# Tuning a minibinder against an Azospirillum cupin

The target is a cupin from Azospirillum, possibly one domain of the full protein: MSDARFGSLLEGLPAHPQPDEILTTLAALPGTRIERIVSTGQSSPDGFWYDQAWDEFVLLVAGAATLQVEGEGDRMLTPGDWALLPARTRHRVAATTASEPTVWLAVHVGEPAGEPG

The starting design is an 84-residue minibinder: GKEDIRLAREFVKKMQDGVKFSDEEIIENKKRFYRYLKENEASKEDIVLLYGFIQLVRRFGPGDSPEYKKYLKELQKIYRRLMQ

This is the structural model for those sequences.
């Protein structure tokens, strides 16, 4: 049996809006975790900020979103757009479109050891 | 209702003790907490703290990170207030 694994970020997407984002860990490697996030209109409530102690690279693969970094203006993302969020960069997702799934690929570097999803 | 807050209390205590939960269990407890907070006219700040706790647990799991500890600590303050 091969240790190689294959998949598509665009498979298994919901046909209808969901109550919660769909989270999938794609890889859990030493020092690196890669996840798919599927949003169907969810956004960060006013006052919520992510403030991770590790670096995150995020790529928008489908859909549309607005990413907000504290103290900076909103940044609209469309497919192919990415952001590198160094440790302690406070950020939030101000909006995701409700008209189609928004698919993100997130790469976490230096995340404290956790469990595979 | 009172059952919702009892189960939410148990969930929070288990998180403090390092118990790991499936995503389904986390979402079910979110629904209980959210329902209780709405029934008790919780502030927007309380809703944000619940969101933050749940979102961090779902994405990053329970642990020792400063973010997780912050939200857990604040959620426990809400919990103690509601038990008065």
């Amino acid at each position: 049996m091969s240790d190689a694994r294959f998949g598509s970020l665009l498979e298994g997407l919901p046909a209808h809006p969901q109550p919660d984002e769909i989270l999938t860990t794609l890889a859990a490697l030493p020092g690196t975790r890669i996840e798919r996030i599927v949003s169907t209109g969810q956004s960060s409530p006013d006052g919520f900020w992510y403030d991770q102690a590790w670096d995150e690279f995020v790529l928008l693969v489908a859909g549309a979103a607005t990413l907000q970094v504290e103290g900076e203006g909103d940044r609209m993302l469309t497919p192919g757009d990415w952001a590198l969020l160094p440790a302690r960069t406070r950020h939030r997702v101000a909006a995701t479109t409700a008209s189609e799934p928004t698919v993100w690929l997130a790469v976490h570097v230096g995340e404290p050891a956790g469990e595979p999803g | 209702g009172k059952e919702d807050i009892r189960l939410a209390r148990e969930f929070v205590k288990k998180m403090q003790d390092g118990v790991k939960f499936s995503d389904e269990e986390i979402i079910e407890n979110k629904k209980r907490f959210y329902r209780y907070l709405k029934e008790n006219e919780a502030s927007k700040e309380d809703i944000v703290l619940l969101y933050g706790f749940i979102q961090l647990v779902r994405r990053f799991g329970p642990g020792d990170s400063p973010e997780y500890k912050k939200y857990l600590k604040e959620l426990q303050k809400i919990y103690r207030r509601l038990m008065q």

The site is mostly loops, with target aromatics F48, Y50 and W54 flanked by charged residues such as D20, E35, D51 and R88. The binder lays its third helix across this surface. All structures and binding effects here come from computation, not experiment. Each round modifies the best design so far, which I call the template.

## Charged contacts and the central helix

Round 1 tries K30H in binder helix 2, where the lysine forms a salt bridge with target D20. In the prediction, K30H seems to diminish affinity sharply, and no reliable binding pose emerges. Histidine is shorter and mostly neutral, so it probably cannot maintain a charge pair that this starting arrangement relies on.

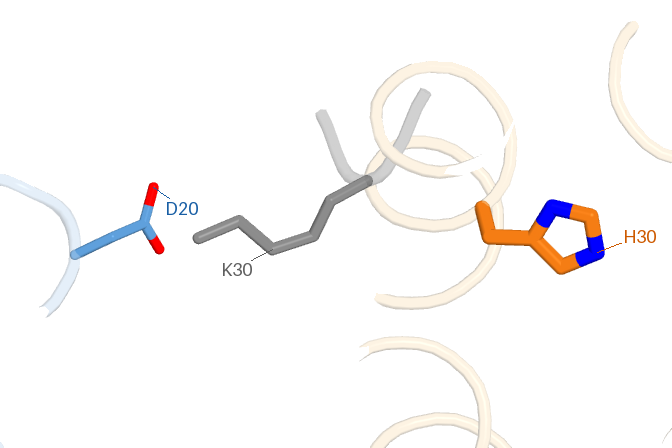
K30H beside target D20, with the old side chain gray, the new one orange and target residues blue. The close-ups each come from a single predicted structure, whose polar contacts are dashed; the text follows the consensus of the predictions, so the two can differ.

Round 2 combines K20R and K30M. Binder K20, in a loop, pairs with target E115, while K30 pairs with target D20. Carrying both substitutions, the modelled complex appears far less stable than the template, and its geometry is uncertain. Arginine keeps its charge and methionine has none, which makes K30M the likelier cause, though neither is tested alone.

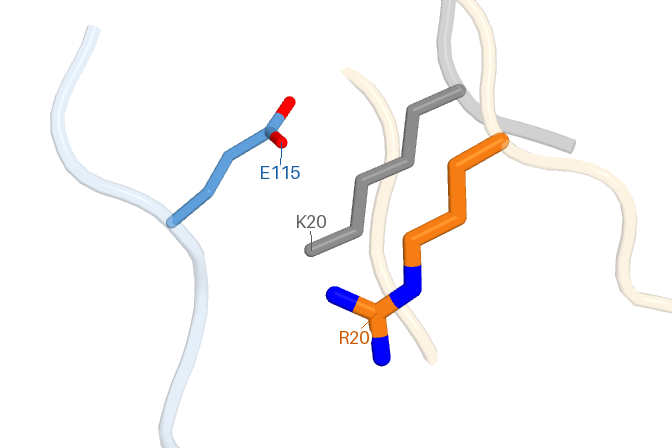
K20R laid onto the template's pose, with target E115.

Round 3 makes Q55Y and R58K in helix 3. Q55 hydrogen-bonds to target E21 and Y50, while R58 bonds to the target's E21 backbone and rests against its L23. The short version for this pair: likely worse binding, as computed. Y55 touches target Y50 without either hydrogen bond, and K58 keeps the backbone bond but loses target L23. The binder also shifts, bringing its Q16 onto target D51 and A53 but pulling its K30 off target D20. The losses presumably outweigh the gains.

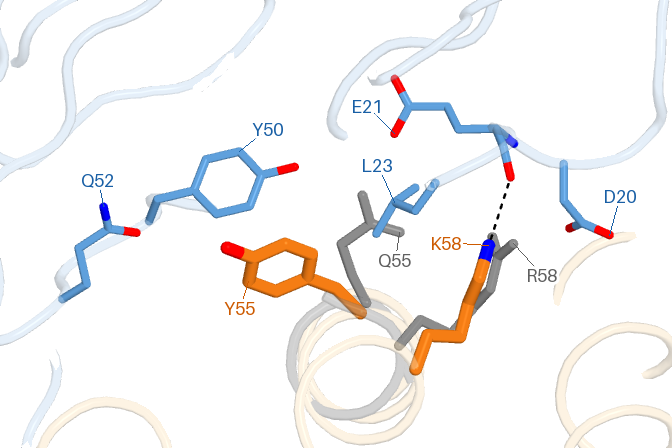
Q55Y and R58K among target D20, E21, L23, Y50 and Q52.

Round 4 pairs K20H with F60Y. K20 is the partner of target E115, and F60, in helix 3, nestles against target Y50, Q52, W54 and H108. K20H with F60Y: a much worse predicted binder, with no dependable placement. The lost charge could be responsible, as could the cost of burying a new hydroxyl.

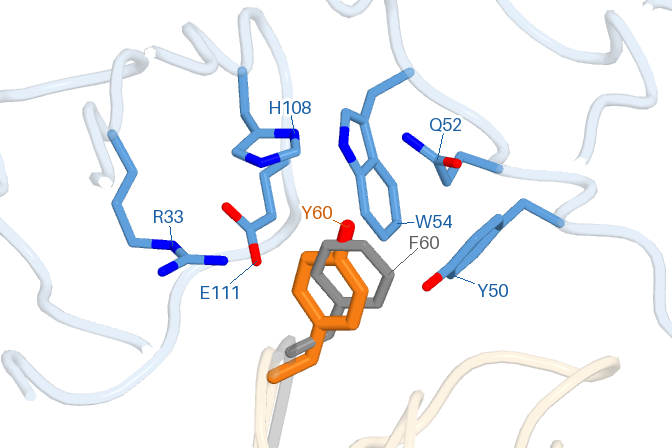
F60Y on the template's pose, near target Y50, Q52, W54 and H108.

Round 5 tests K30A and K38E in helix 2. K30 bridges to target D20, whereas K38 has no lasting target contact. For binding to the target, the pair is predicted to be very harmful, leaving no clear pose. This again suggests that the starting arrangement needs K30, although adding negative charge against an acid-rich site may also hurt.

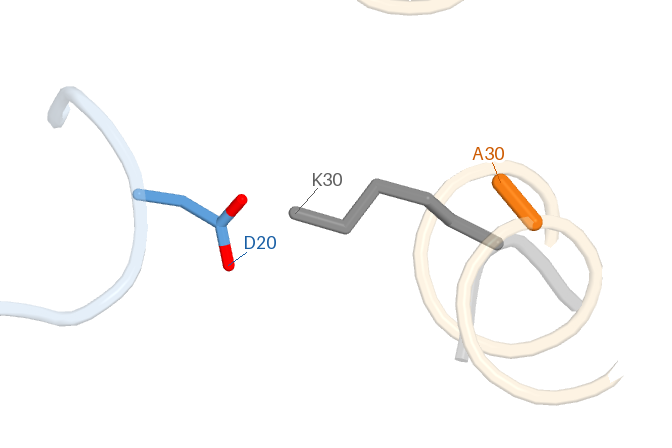
K30A on the template's pose, with target D20.

Round 6, still on the starting design, introduces L56F and R58F in helix 3. L56 lies against target Y50, and R58 contacts target L23 and the E21 backbone. In the model, the pair seems to enhance affinity, and it becomes the template. F56 reaches both Y50 and W54 on the target, while F58 has no steady partner.

The binder shifts as well. Its Q16 gains hydrogen bonds to the backbone of target D51 and A53, while K30 leaves target D20, V48 leaves target P45 and Q55 loses its bond to target E21. Broader aromatic packing is a plausible explanation, since similar Q16 contacts are not enough in round 3, but the credit cannot be divided between the substitutions.

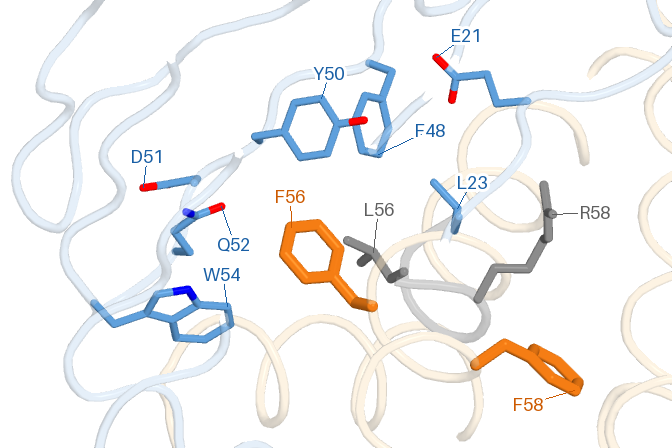
L56F and R58F with target E21, L23, F48, Y50 and W54.

## Facing the target loop from G47 to W54

Round 7 tries Q16H and V48W. Q16, in helix 1, now contacts target D51, A53 and R88, and V48, in helix 3, sits against target G47 and F48. Carrying these substitutions, the predicted complex appears far less stable than the template, with no settled pose. Histidine may miss glutamine's hydrogen-bond geometry, and tryptophan may be too large so near the target backbone.

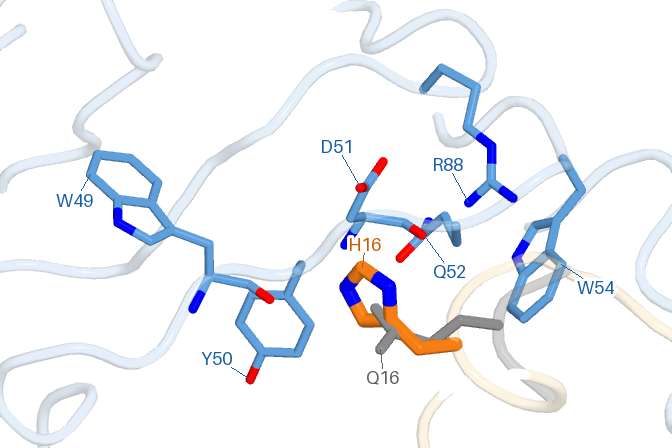
Q16H on the template's pose, near target W49, D51, Q52 and R88.

Round 8 makes D17Y and V48Y. D17, in helix 1, forms a salt bridge with target R88, and V48 touches target G47 and F48. The short version for these tyrosines: likely much worse binding in the model, which cannot place the binder reliably. One substitution removes a charge pair and the other adds bulk, and either could explain the drop.

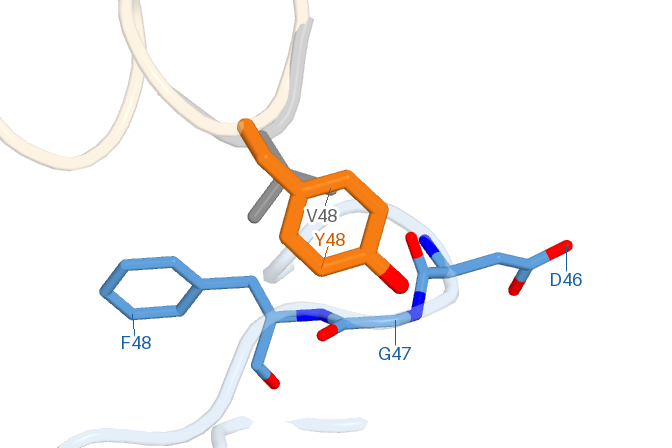
V48Y on the template's pose, beside target D46, G47 and F48.

Round 9 combines Q16L with Q76H. The Q16 side chain bonds to the target's D51 backbone, and Q76, in helix 4, leans on target D20. Q16L with Q76H: a far worse binder by prediction, lacking a trustworthy pose. Leucine is close to glutamine in size but has no side-chain hydrogen-bonding group, so polarity may matter here, though Q76H could contribute.

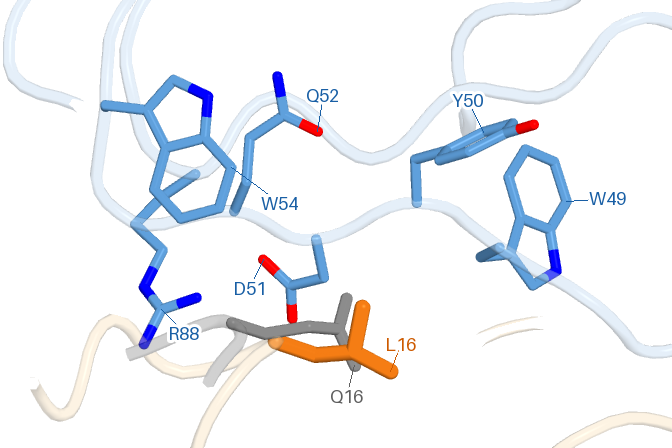
Q16L on the template's pose, near target Y50, D51, Q52 and R88.

Round 10 tests Q16N and F56M, changing the amide that holds target D51 and the ring that spans target Y50 and W54. For binding to the target, the combination is computed to be very harmful, and no convincing complex forms. Asparagine may fall short by one carbon, or flexible methionine may be a poor stand-in for a flat ring.

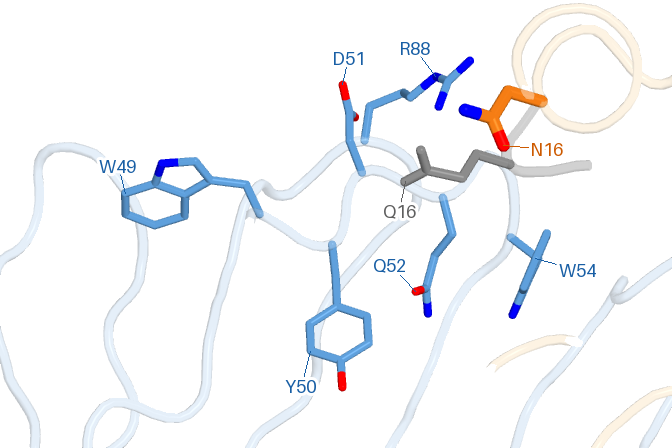
Q16N on the template's pose, near target D51, Q52, W54 and R88.

Round 11 pairs V48M with R80I. V48 meets target G47 and F48, while R80, in helix 4, lies against target P19 and forms a salt bridge with target D20. The pair seems to diminish predicted affinity greatly, leaving the pose unresolved. Isoleucine cannot replace the charge pair, and methionine may crowd the loop. Every larger residue tried at 48 comes with a second substitution, so that size limit remains an inference.

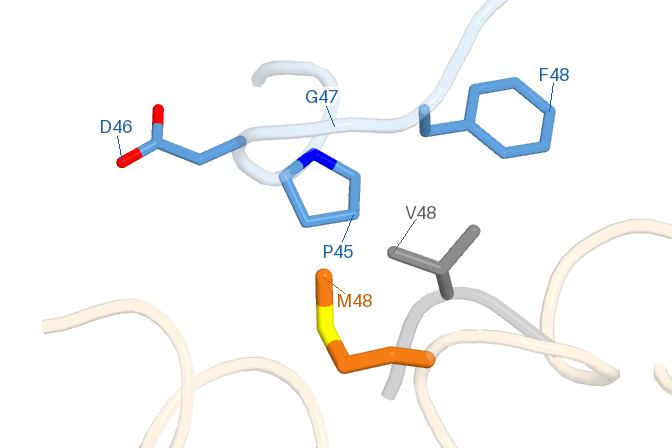
V48M on the template's pose, beside target P45, D46, G47 and F48.

Round 12 makes Q16F and F60T. Q16 holds the target backbone at D51 and A53, and F60 now rests on target W54 and E111. Carrying both, the modelled complex appears much less stable than the template and has no well-defined pose. Losing the amide at 16, much of the nonpolar surface at 60, or both is the likely cause.

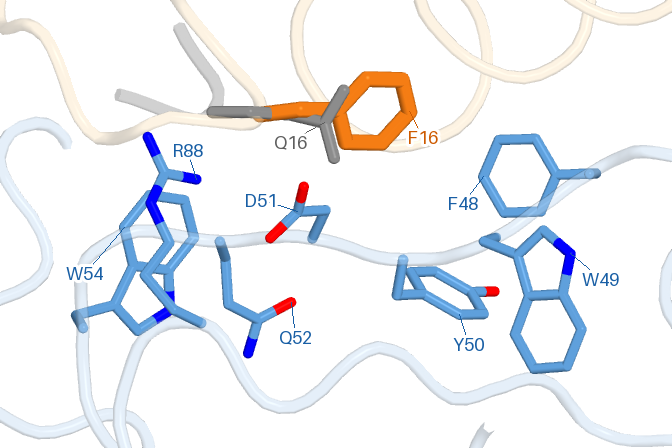
Q16F on the template's pose, near target F48, W49, D51 and R88.

Round 13 tries F56W alone, replacing the ring that contacts target Y50 and W54. The short version for F56W: likely worse binding, according to the prediction. Tryptophan keeps both partners and adds target Q52, and binder R59 moves away from the like-charged target R33. Those changes look favorable, so the contacts do not explain the result.

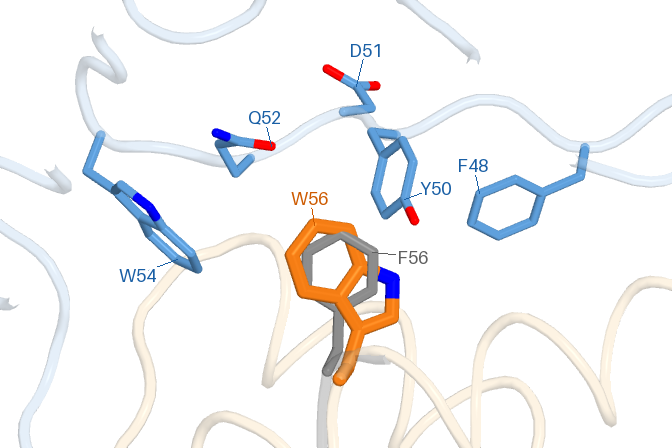
F56W with target F48, Y50, D51, Q52 and W54.

## Binder helices 1 and 2

Round 14 applies K30I to the round 6 template, in which K30 no longer has a steady target partner. K30I: a better predicted binder, and the new template. I30 makes no lasting contact either. Elsewhere, binder Y51 gains a hydrogen bond to target S44, R59 settles against target E35, and V48 loses target G47.

The effect is probably indirect, perhaps through packing within the binder. The earlier replacements at 30 remove a working salt bridge, whereas here that bridge is already gone. Isoleucine is never tried in the starting design, however, so both context and side-chain identity may matter.

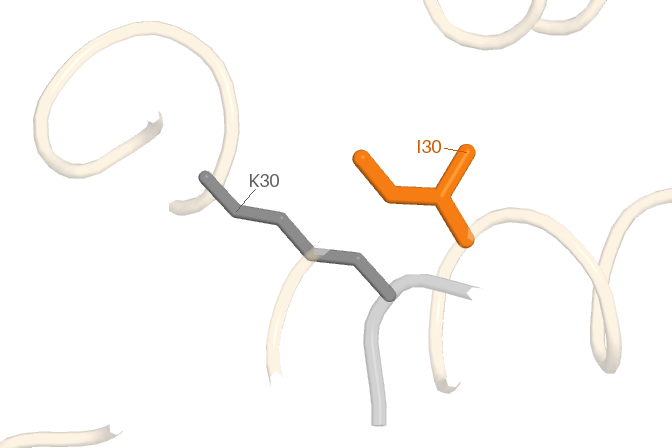
K30I, with no target residue near enough to draw.

Round 15 tests M15R in helix 1, where the methionine only grazes target W54. For binding to the target, M15R is predicted to be harmful. Arginine makes the same marginal contact, but Y51 loses its bond to target S44 and R59 stops packing against target R33. A charge here may disturb how the binder's helices sit together.

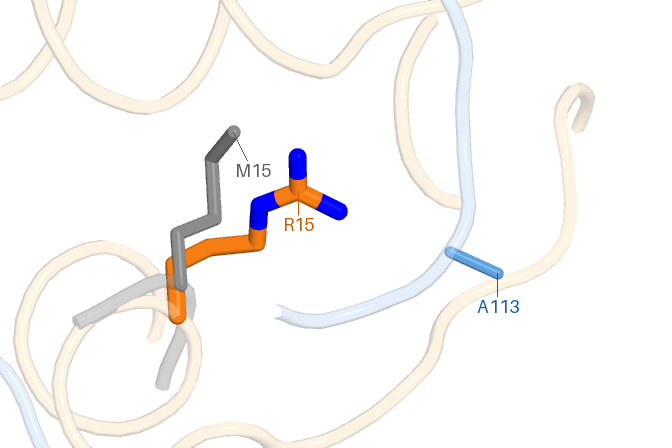
M15R with target A113.

Round 16 combines Q16E and K20R. Q16 bonds to the backbone of target D51 and A53, and K20 now touches target G114. The pair seems to leave computed affinity intact, and the template stays as it is. E16 keeps its packing and its backbone bond to target A53, but loses the bond to target D51 and puts a negative charge beside it.

Meanwhile, R20 adds target P112 and the E115 backbone, and binder M83 reaches target P45. Y51 switches its hydrogen bond from target S44 to target Y50, which F56 no longer touches. Gains may be offsetting losses, so Q16E alone is not necessarily harmless.

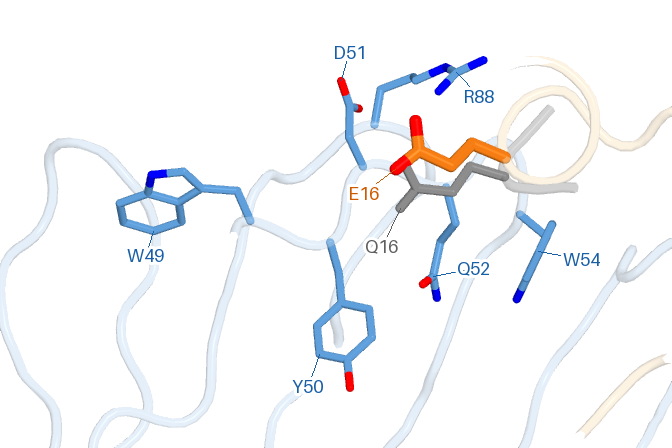
Q16E with target W49, Y50, D51, Q52, W54 and R88.

## Helix 3 over the target's aromatic patch

Round 17 makes Y51L and F56I. Y51 hydrogen-bonds to target S44 and covers target P45 and F48, while F56 spans target Y50 and W54. Carrying these substitutions, the predicted complex appears far less stable than the template, with no credible pose. Smaller aliphatic side chains probably cannot cover the same surface, though their separate effects are unknown.

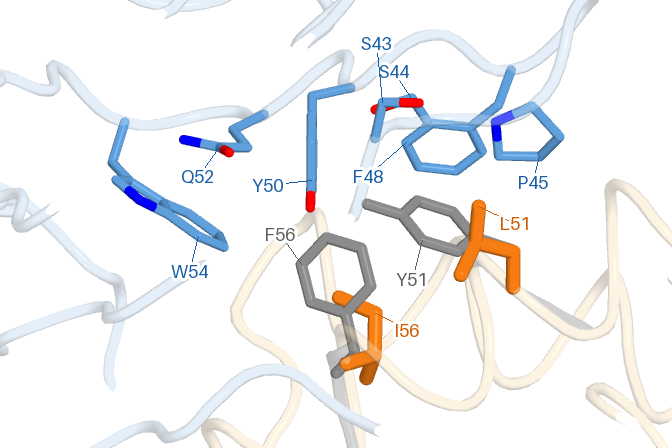
Y51L and F56I on the template's pose, with target S44, P45, F48, Y50 and W54.

## The whole interface

The best design is the round 14 template, which carries K30I, L56F and R58F. It has a confidently modelled interface and is predicted to bind far better than the start.

Its sequence is: GKEDIRLAREFVKKMQDGVKFSDEEIIENIKRFYRYLKENEASKEDIVLLYGFIQFVFRFGPGDSPEYKKYLKELQKIYRRLMQ

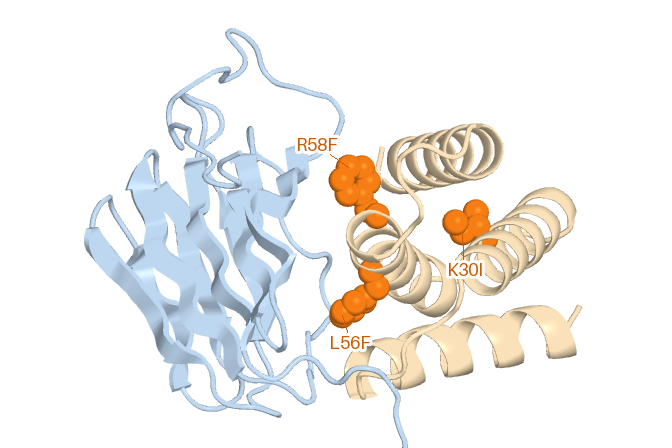
The whole complex, with the target pale blue, the binder pale orange and side chains that differ from the start as orange spheres.

The predictions favor an aromatic face on binder helix 3: Y51 over target S44, P45 and F48, F56 across target Y50 and W54, and F60 against target W54 and E111. In this design F58 also reaches target L23, and a compact V48 meets target F48.

Around that face, they favor matched polar partners. Binder Q16 and Q55 hydrogen-bond to the target's D51 backbone and Y50, respectively, while binder D17, R59 and R80 pair with target R88, E35 and D20. Position 30 seems to need lysine while it reaches target D20, but does better as isoleucine once the pose has shifted.

The clearest things to avoid are tryptophan at binder position 56, arginine at 15 and removing an engaged salt bridge. With less certainty, because the evidence comes from paired substitutions, the predictions also disfavor extra bulk at 48, shorter, nonpolar or ring-bearing residues at 16, tyrosine at 60, and giving up the rings at 51, 56 or 60.